The target is a DUF11 domain-containing protein from Actinomadura macrotermitis, and the sequence may represent just one of its domains.

Target sequence: MKGIVTAAGAAVIALGAAPPAWAEGTGKVEFVYSMPKVSAAGDTVTWTWTLRNTGTRDLDRVTLEHRLTPRLRVTSVSARCKPAKASVRCEYGAVRVGGRRTGFLVAALPPSGAGDVRINGRATWEQAPPAAAPRPRRTP

Starting minibinder: GPSRRFLDRLKDERFMRLIRRPILAYARRKARERGLEGEEAEREIRRIYAQKIAAVVLFFALNEEAGADEEEFERSRANFYRFNFAA

Structure prediction before any mutation:
């Protein structure tokens, strides 16, 4: 079972893909970007984000992919993130119900400025298997 | 509550000397690569130095805000160094 949610620039709450009705509980991801912060020298921009499992089921393989428009050189990322040519991909693994993940990226602005700079994010995940039913207890 | 454990390291003068030395070397190298000399070189060195020190402070602050543990901080630091100084 996979969910997808997107956000752009400003904080956006989006829905993942609906799981099949057979699932016990529903995985749901929400994530929020900070306002972009431009450095005092005007040479970098920073976003932070918070991702949370707001559903009733644990999630696996939680991934967040960020894209900058225009493309900028990424100069710093939080530990779970890897920059690539067109994106930054962050792998958070399992996120329990109510669990939270935070992150950041910093990108260089060119000397001439970049005009409007935007970030778009897309989260994907898989629902964890339902917990095993408790075994009936029997006392010999 | 909020922790300032990474930012508090920036108050440690011995630790800051370990940060400043490589940054200054980087700034001097960049000025040389541009063929700058005299006062023009000194201005450029100071500009780059200030820029990189600010980047370090921001890096520590961001890891503090993210709640990074020591392992996460070190992974993020390796990337930070590669992207800011190795080129």
């Amino acid at each position: 079972m996979k969910g997808i949610v997107t956000a752009a620039g400003a904080a956006v709450i989006a829905l993942g893909a609906a799981p099949p009705a057979w699932a016990e509980g529903t995985g749901k991801v929400e994530f929020v970007y900070s306002m972009p912060k431009v450095s005092a020298a005007g040479d970098t921009v920073t976003w932070t984000w918070t991702l949370r499992n707001t559903g009733t089921r644990d999630l696996d393989r939680v991934t967040l992919e960020h894209r900058l428009t225009p493309r900028l050189r990424v100069t710093s990322v939080s530990a779970r993130c890897k920059p690539a040519k067109a994106s930054v991909r962050c792998e958070y693994g399992a996120v329990r119900v109510g669990g939270r993940r935070t992150g950041f990226l910093v990108a260089a602005l060119p000397p001439s400025g970049a005009g409007d700079v935007r970030i778009n994010g897309r989260a994907t995940w898989e629902q964890a298997p339902p917990a095993a039913a408790p075994r009936p207890r029997r006392t010999p | 509550g909020p922790s300032r454990r990474f930012l508090d390291r920036l108050k440690d003068e011995r630790f800051m000397r370990l940060i400043r030395r490589p940054i200054l070397a980087y700034a001097r190298r960049k000025a040389r690569e541009r063929g700058l000399e005299g006062e023009e070189a000194e201005r450029e060195i100071r500009r780059i130095y200030a820029q990189k020190i600010a980047a370090v402070v921001l890096f520590f602050a961001l890891n503090e805000e993210a709640g990074a543990d020591e392992e996460e901080f070190e992974r993020s630091r390796a990337n930070f160094y590669r992207f800011n100084f190795a080129a």

All structures here are predicted, and every verdict on binding is computed from them rather than measured.

The first round makes the binder edits Glu65Lys, Phe80Gln and Asn84Leu. Together they are expected to hurt badly, and the starting design remains the reference, the design that each new variant is built from and compared with. The variant cannot be placed reliably on the target. In the reference, binder Glu65 has no lasting contact, Phe80 grazes target Thr75 and Ser76, and Asn84 hydrogen-bonds to the backbone of target Thr75. A leucine side chain cannot make that bond, though the damage could come from any of the edits.

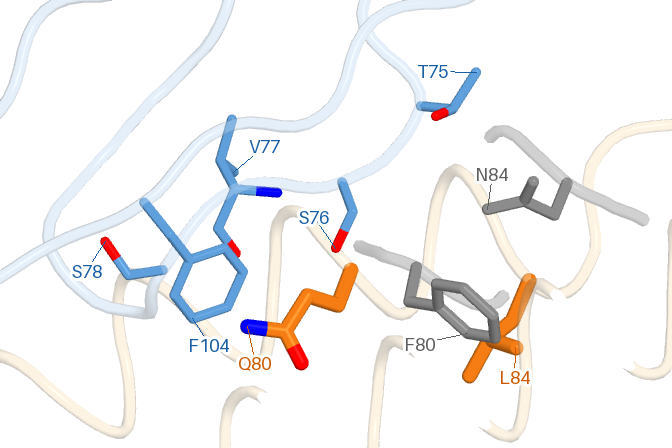
Phe80Gln and Asn84Leu, overlaid on the reference pose near target Thr75, Ser76 and Val77, with old side chains in gray, new ones in orange and target residues in blue. Dashes in these pictures mark polar contacts in a single prediction; the text follows the consensus of the predictions, so the two can differ.

Round two combines Gln51His, Leu58Met and Phe83Tyr. The modelled interface deteriorates sharply, leaving no dependable pose, and the edits are dropped. All of them alter existing contacts. On the binder's third helix, Gln51 hydrogen-bonds to target Asp43 and Leu58 rests against target Val106. On its fourth helix, Phe83 lies over target Thr75 and Pro83, with a backbone hydrogen bond to target Arg73. The replacements look conservative, but each changes reach or polarity, and their effects cannot be separated.

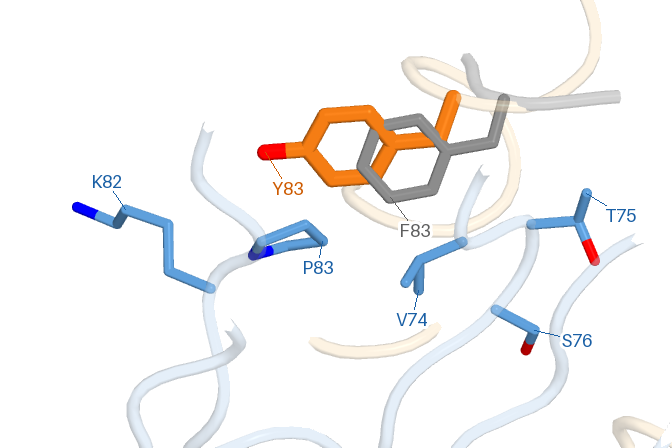
Phe83Tyr beside target Val74, Thr75, Ser76 and Pro83.

Leu62Asp, Glu65Asp and Arg75Phe follow in round three. This set is expected to hurt severely and is not kept. With no trustworthy pose, only the old contacts offer clues. Binder Leu62 sits against target Thr46 and Phe104, where an aspartate would probably have to shed water without finding a partner for its charge. Binder Arg75 touches target Ala79 and lies near the like-charged target Arg80. Phenylalanine removes that repulsion, but any benefit is invisible in this combination.

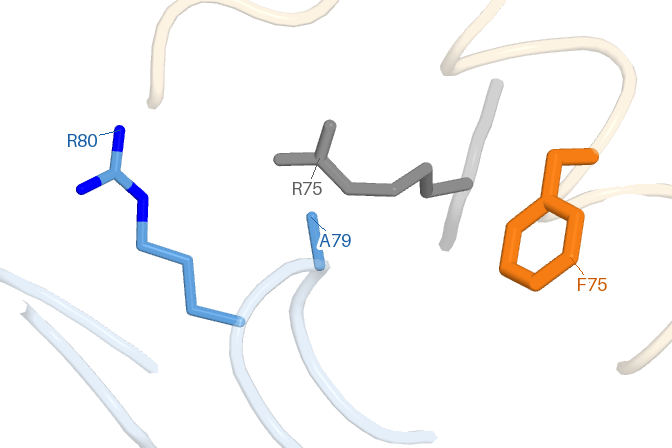
Arg75Phe, overlaid on the reference pose beside target Ala79 and Arg80.

Round four tests Phe59Trp alone. The modelled interface deteriorates greatly, and phenylalanine stays. Binder Phe59, on the third helix, only brushes target Ser76, so its contacts do little to explain why the variant has no reliable placement. The larger indole may not fit between the partners, or it may disturb the packing of the binder's own helices.

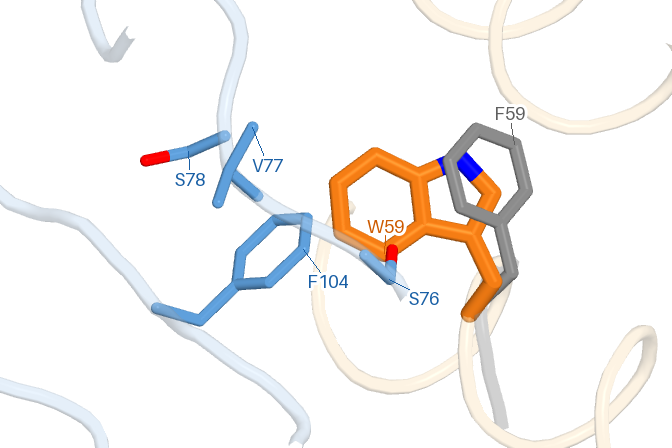
Phe59Trp, overlaid on the reference pose near target Ser76, Val77, Ser78 and Phe104.

In round five the only edit is Leu62Tyr. It is expected to hurt a great deal and is discarded. The contacts that leucine makes with target Thr46 and Phe104 give way to an uncertain arrangement of the two chains. Considered with the aspartate variant, this suggests that the site suits a nonpolar side chain of moderate size. Tyrosine is longer and more rigid, and brings a hydroxyl that needs a partner.

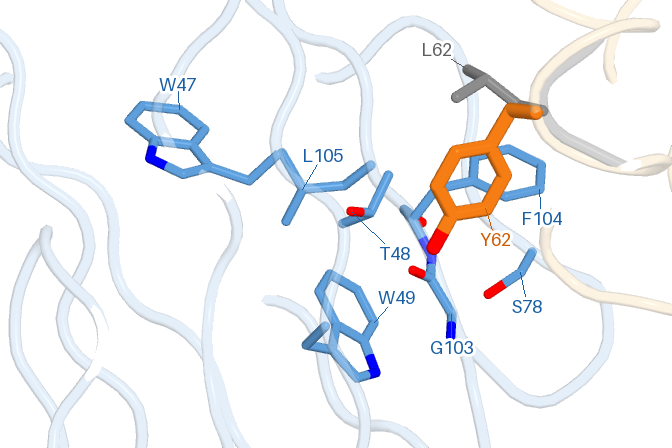
Leu62Tyr, overlaid on the reference pose near target Thr48, Gly103 and Phe104.

Round six introduces Ala66Leu, Glu71Arg and Phe83Leu. The modelled interface improves, and this variant becomes the reference. Binder Ala66, on the third helix, offered a backbone hydrogen bond to target Thr102, whereas leucine spreads across target Thr102, Gly103 and Phe104. Glycine has no side chain, so it plausibly leaves room for a larger nonpolar group to lie on the strand. Binder Leu83 keeps the contact with target Thr75 and Pro83 but loses the backbone bond to Arg73. Position 71 makes no steady contact with either side chain.

The surroundings adjust too. Binder Phe59 now meets target Phe104, and binder Asn79 gains a hydrogen bond to the backbone of target Cys81. Meanwhile binder Gln51 loses its packing against target Asp43, and binder Ser76 its bond to the backbone of target Val77. Leu66 is an appealing explanation for the gain, but the credit belongs to the set.

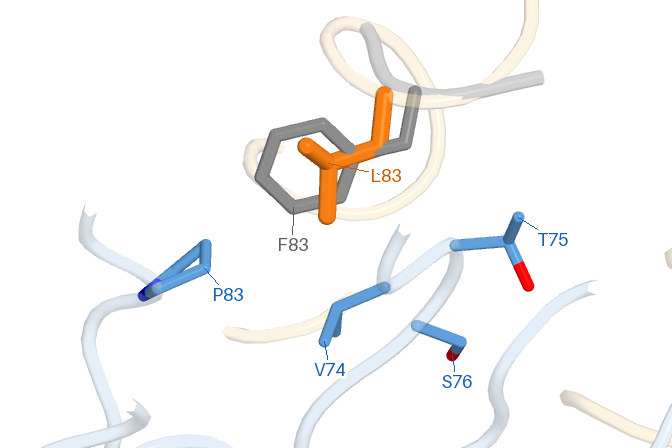
Phe83Leu beside target Thr75 and Pro83.

Phe59Pro, Leu66Thr and Arg82Tyr make up round seven. They are expected to hurt heavily, so the reference is unchanged. No convincing pose emerges. Proline removes the binder ring that touches target Phe104 and, lacking an amide hydrogen, tends to break a helix. Threonine is shorter and more polar than the leucine covering target Thr102 to Phe104. Binder Arg82 only skims target Pro83. The edits on the third helix seem the likelier culprits, although neither is isolated.

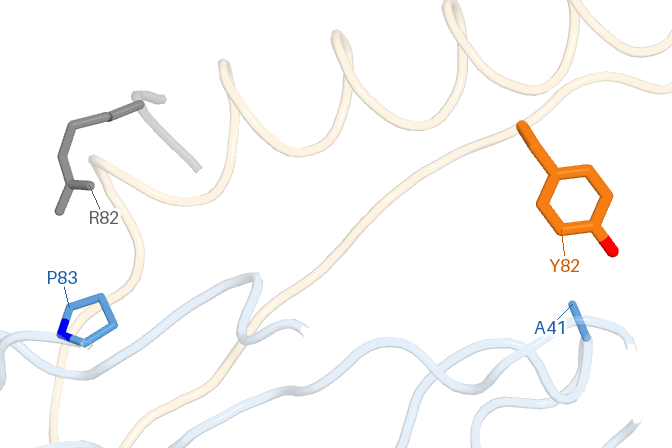
Arg82Tyr, overlaid on the reference pose near target Ala41 and Pro83.

Round eight brings Phe59Ile, Ser76Met and Phe80Gly. The modelled interface deteriorates steeply, with the binder's position left unresolved, and none is retained. Isoleucine gives up the aromatic contact with target Phe104. Methionine needs much more room than binder Ser76, which fits against target Ser78 and Ala79. Binder Phe80 has little contact with the target, but exchanging it for glycine could leave a cavity and loosen the fourth helix.

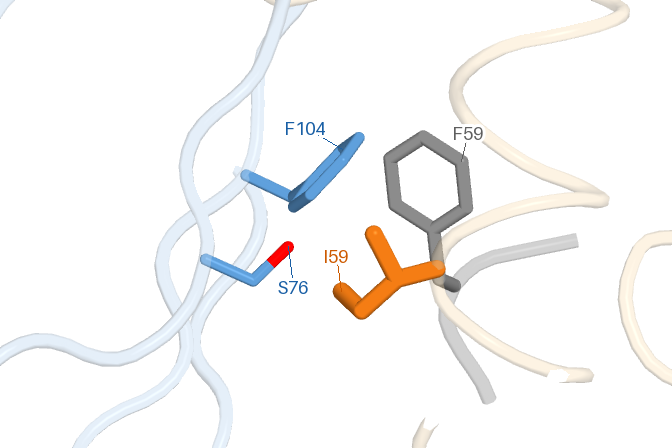
Phe59Ile, overlaid on the reference pose near target Ser76 and Phe104.

Round nine makes the single edit Ala68Phe. It is expected to help and is carried forward in a new reference. Position 68 lies in the loop between the binder's third and fourth helices, where alanine has no steady hold on the target. The phenyl ring reaches target Ser78, Ala79 and Phe104, linking a target loop to the neighbouring strand. Burying this surface probably accounts for the gain, outweighing the lost contact between binder Leu66 and target Thr102.

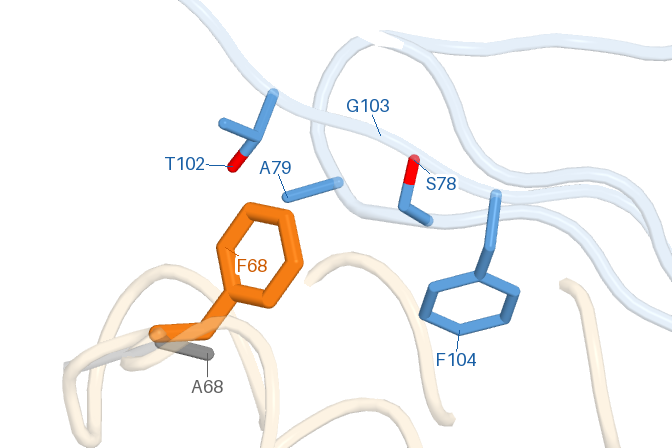
Ala68Phe among target Ser78, Ala79, Thr102, Gly103 and Phe104.

With Glu42Ala, Leu58Arg and Asn84Leu in round ten, the modelled interface deteriorates, and the variant is set aside. Binder position 42 is out of contact before and after. Arg58 still touches target Val106, but it places a charge beside a nonpolar group. Leu84 loses asparagine's hydrogen bond to the backbone of target Thr75 and finds no substitute. Binder Phe80 gains contact with target Ser76, while binder Ser76 leaves target Ser78 and binder Asn79 loses its bond to target Cys81. Weaker anchoring along the target's backbone may be part of the cost.

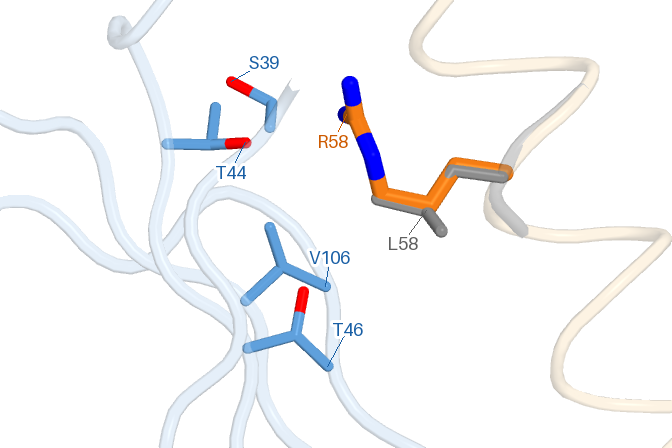
Leu58Arg near target Thr44, Thr46 and Val106.

Round eleven applies Pro2Arg, Ser3Arg and Arg75Glu. The combination is expected to help, and all three edits enter the reference. Positions 2 and 3, in the binder's N-terminal loop, make no steady target contact in either form. On the fourth helix, Arg75 held a positive charge close to target Arg80. Glutamate removes that repulsion, lies against target Ala79 and hydrogen-bonds to the backbone of Arg80. This is the most direct explanation, although an indirect contribution from the new arginines cannot be excluded.

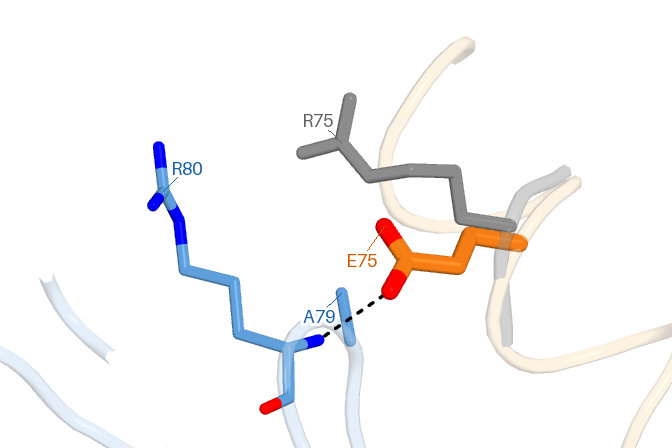
Arg75Glu beside target Ala79 and Arg80.

Leu58Ala, Glu75Arg and Asn84Ile are tried in round twelve. The modelled interface deteriorates drastically, and the reference stands. The prediction settles on no clear pose. Alanine offers less surface to target Val106, arginine restores a like charge near target Arg80, and isoleucine has no side-chain group to bond with the backbone of target Thr75. Earlier references do dock with Arg75, so that reversal is unlikely to be the whole story.

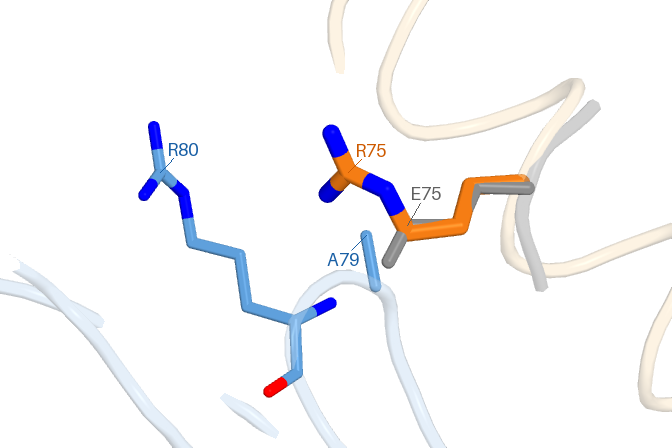
Glu75Arg, overlaid on the reference pose beside target Ala79 and Arg80.

Round thirteen isolates Glu75Phe. The edit is expected to hurt greatly, and glutamate is kept. The variant has no reliable binding position. A phenyl ring might in principle cover target Ala79 or stack with target Arg80, but it cannot reproduce the carboxylate's hydrogen bond to the backbone. That lost bond, perhaps combined with the ring's bulk, is a reasonable cause.

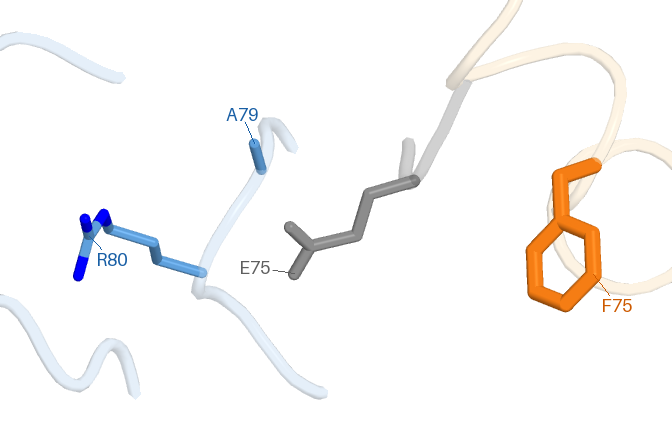
Glu75Phe, overlaid on the reference pose beside target Ala79 and Arg80.

Leu58Phe is the sole edit in round fourteen. Here the modelled interface deteriorates, so leucine remains. The ring touches target Thr46 instead of Val106, and farther along the helix binder Leu66 loses contact with target Gly103. The larger side chain may nudge the helix out of its preferred seat. Hydrophobicity alone does not appear to be enough at position 58.

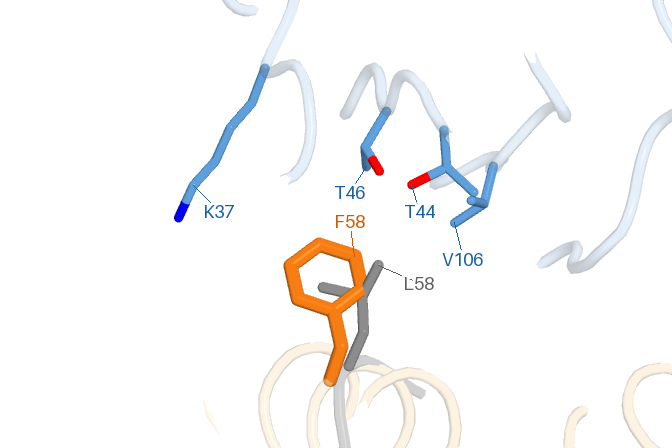
Leu58Phe near target Lys37, Thr44, Thr46 and Val106.

Round fifteen substitutes Glu75Tyr. A large deterioration of the modelled interface follows, and the edit is dropped. The binder can no longer be positioned with confidence. Tyrosine can form hydrogen bonds, but its hydroxyl is neutral and sits at the far end of a rigid ring, probably in the wrong place for the backbone of target Arg80. Both aromatic replacements thus fare much worse than glutamate beside this loop.

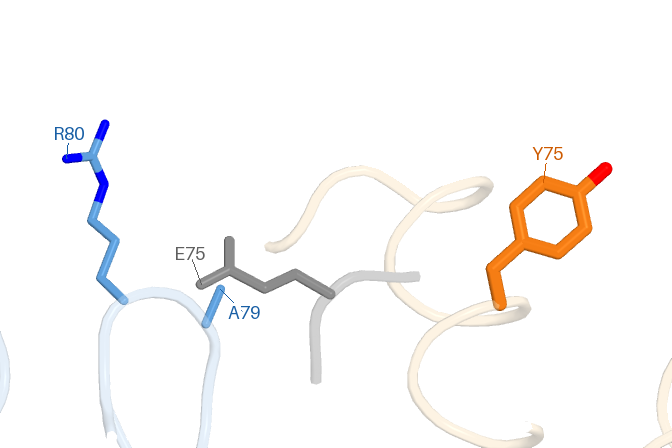
Glu75Tyr, overlaid on the reference pose beside target Ala79 and Arg80.

In round sixteen the edit is Phe68Leu. It is expected to hurt substantially and is not adopted. Phenylalanine in the reference presses against target Ser78 and Phe104, while leucine only glances off these residues and Thr102. New contacts appear elsewhere: binder Leu66 meets target Thr102, binder Ser76 bonds to the backbone of target Ala79, and binder Leu83 touches target Ser76. They do not compensate, which suggests that the ring's reach and flat face matter at position 68.

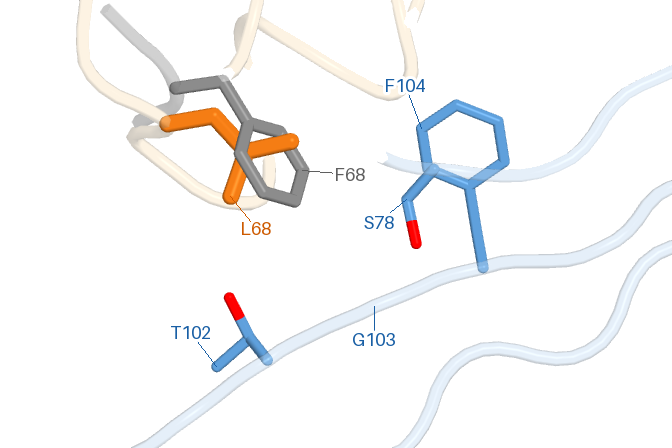
Phe68Leu among target Ser78, Thr102, Gly103 and Phe104.

Round seventeen tries Ala86Asp. The modelled interface is essentially unchanged, and the reference keeps its alanine. Neither side chain makes a lasting target contact from the binder's C-terminal loop, so the added charge presumably stays in solvent.

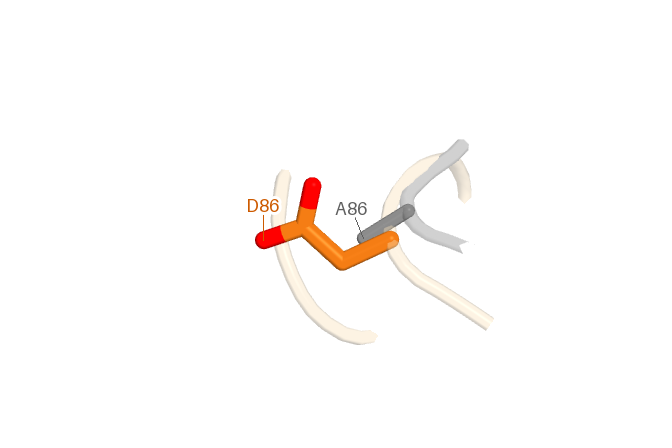
Ala86Asp, with no target residue near enough to be drawn.

Round eighteen joins Phe68Leu, Ser76Met and Phe80Asn. These edits are expected to hurt severely and are discarded. No credible pose is found. Leu68 is already costly alone, so the result says little about its companions. Methionine may crowd the place where binder Ser76 meets target Ser78, and asparagine replaces a large nonpolar group that lightly touches target Thr75 and Ser76.

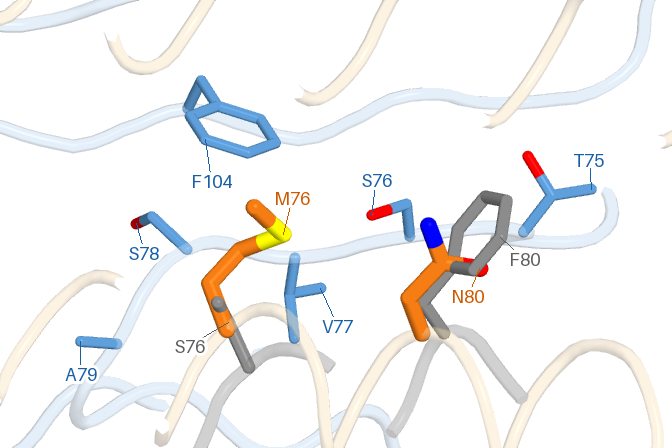
Ser76Met and Phe80Asn near target Thr75, Ser76, Val77, Ser78 and Ala79.

The best design is the reference from round eleven, carrying Pro2Arg, Ser3Arg, Ala66Leu, Ala68Phe, Glu71Arg, Arg75Glu and Phe83Leu. Its modelled interface is far better than that of the starting design and is predicted with confidence.

Final sequence: GRRRRFLDRLKDERFMRLIRRPILAYARRKARERGLEGEEAEREIRRIYAQKIAAVVLFFALNEELGFDEREFEESRANFYRLNFAA

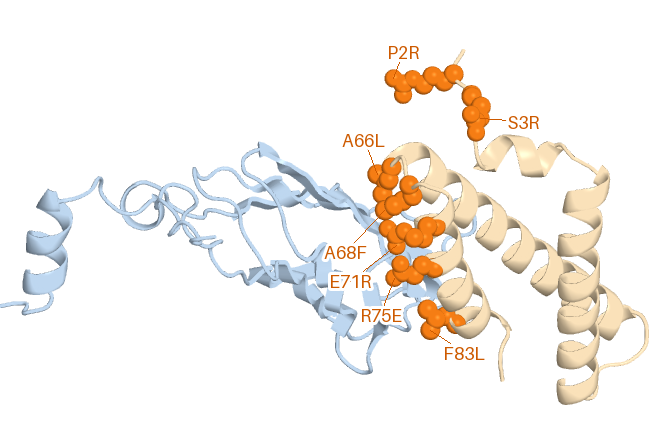
The whole final complex, with the target in pale blue, the binder in pale orange and the side chains that differ from the start as orange spheres.

The predictions favor a closely fitted nonpolar cluster around target Phe104, supplied by binder Phe59, Leu62, Leu66 and Phe68, with Asn63 alongside. Leu62 also covers target Thr46, Leu66 reaches target Thr48 and Gly103, and Phe68 bridges to target Ser78. Binder Leu58 extends this surface to target Val106, and Leu83 covers target Thr75 and Pro83. Single edits support leucine over an aromatic at 58 and 62, phenylalanine over tryptophan at 59, and phenylalanine over alanine or leucine at 68.

Around that cluster, the predictions favor polar side chains that bond to the target's backbone: binder Glu75 to Arg80, Asn79 to Cys81 and Asn84 to Thr75. Binder Gln51 bonds to target Asp43, while binder Glu72 and the small Ser76 fit against target Ala79 and Ser78, respectively. Of these polar positions, only 75 is tested alone, and aromatics should be avoided there. Positive charge near target Arg80 also looks unfavorable, though the best design tolerates it at Arg71. With less certainty, because the evidence comes from combined edits, the predictions argue against charge at binder positions 58 and 62, bulk at 76, removal of the ring at 80, and nonpolar replacements for Asn84.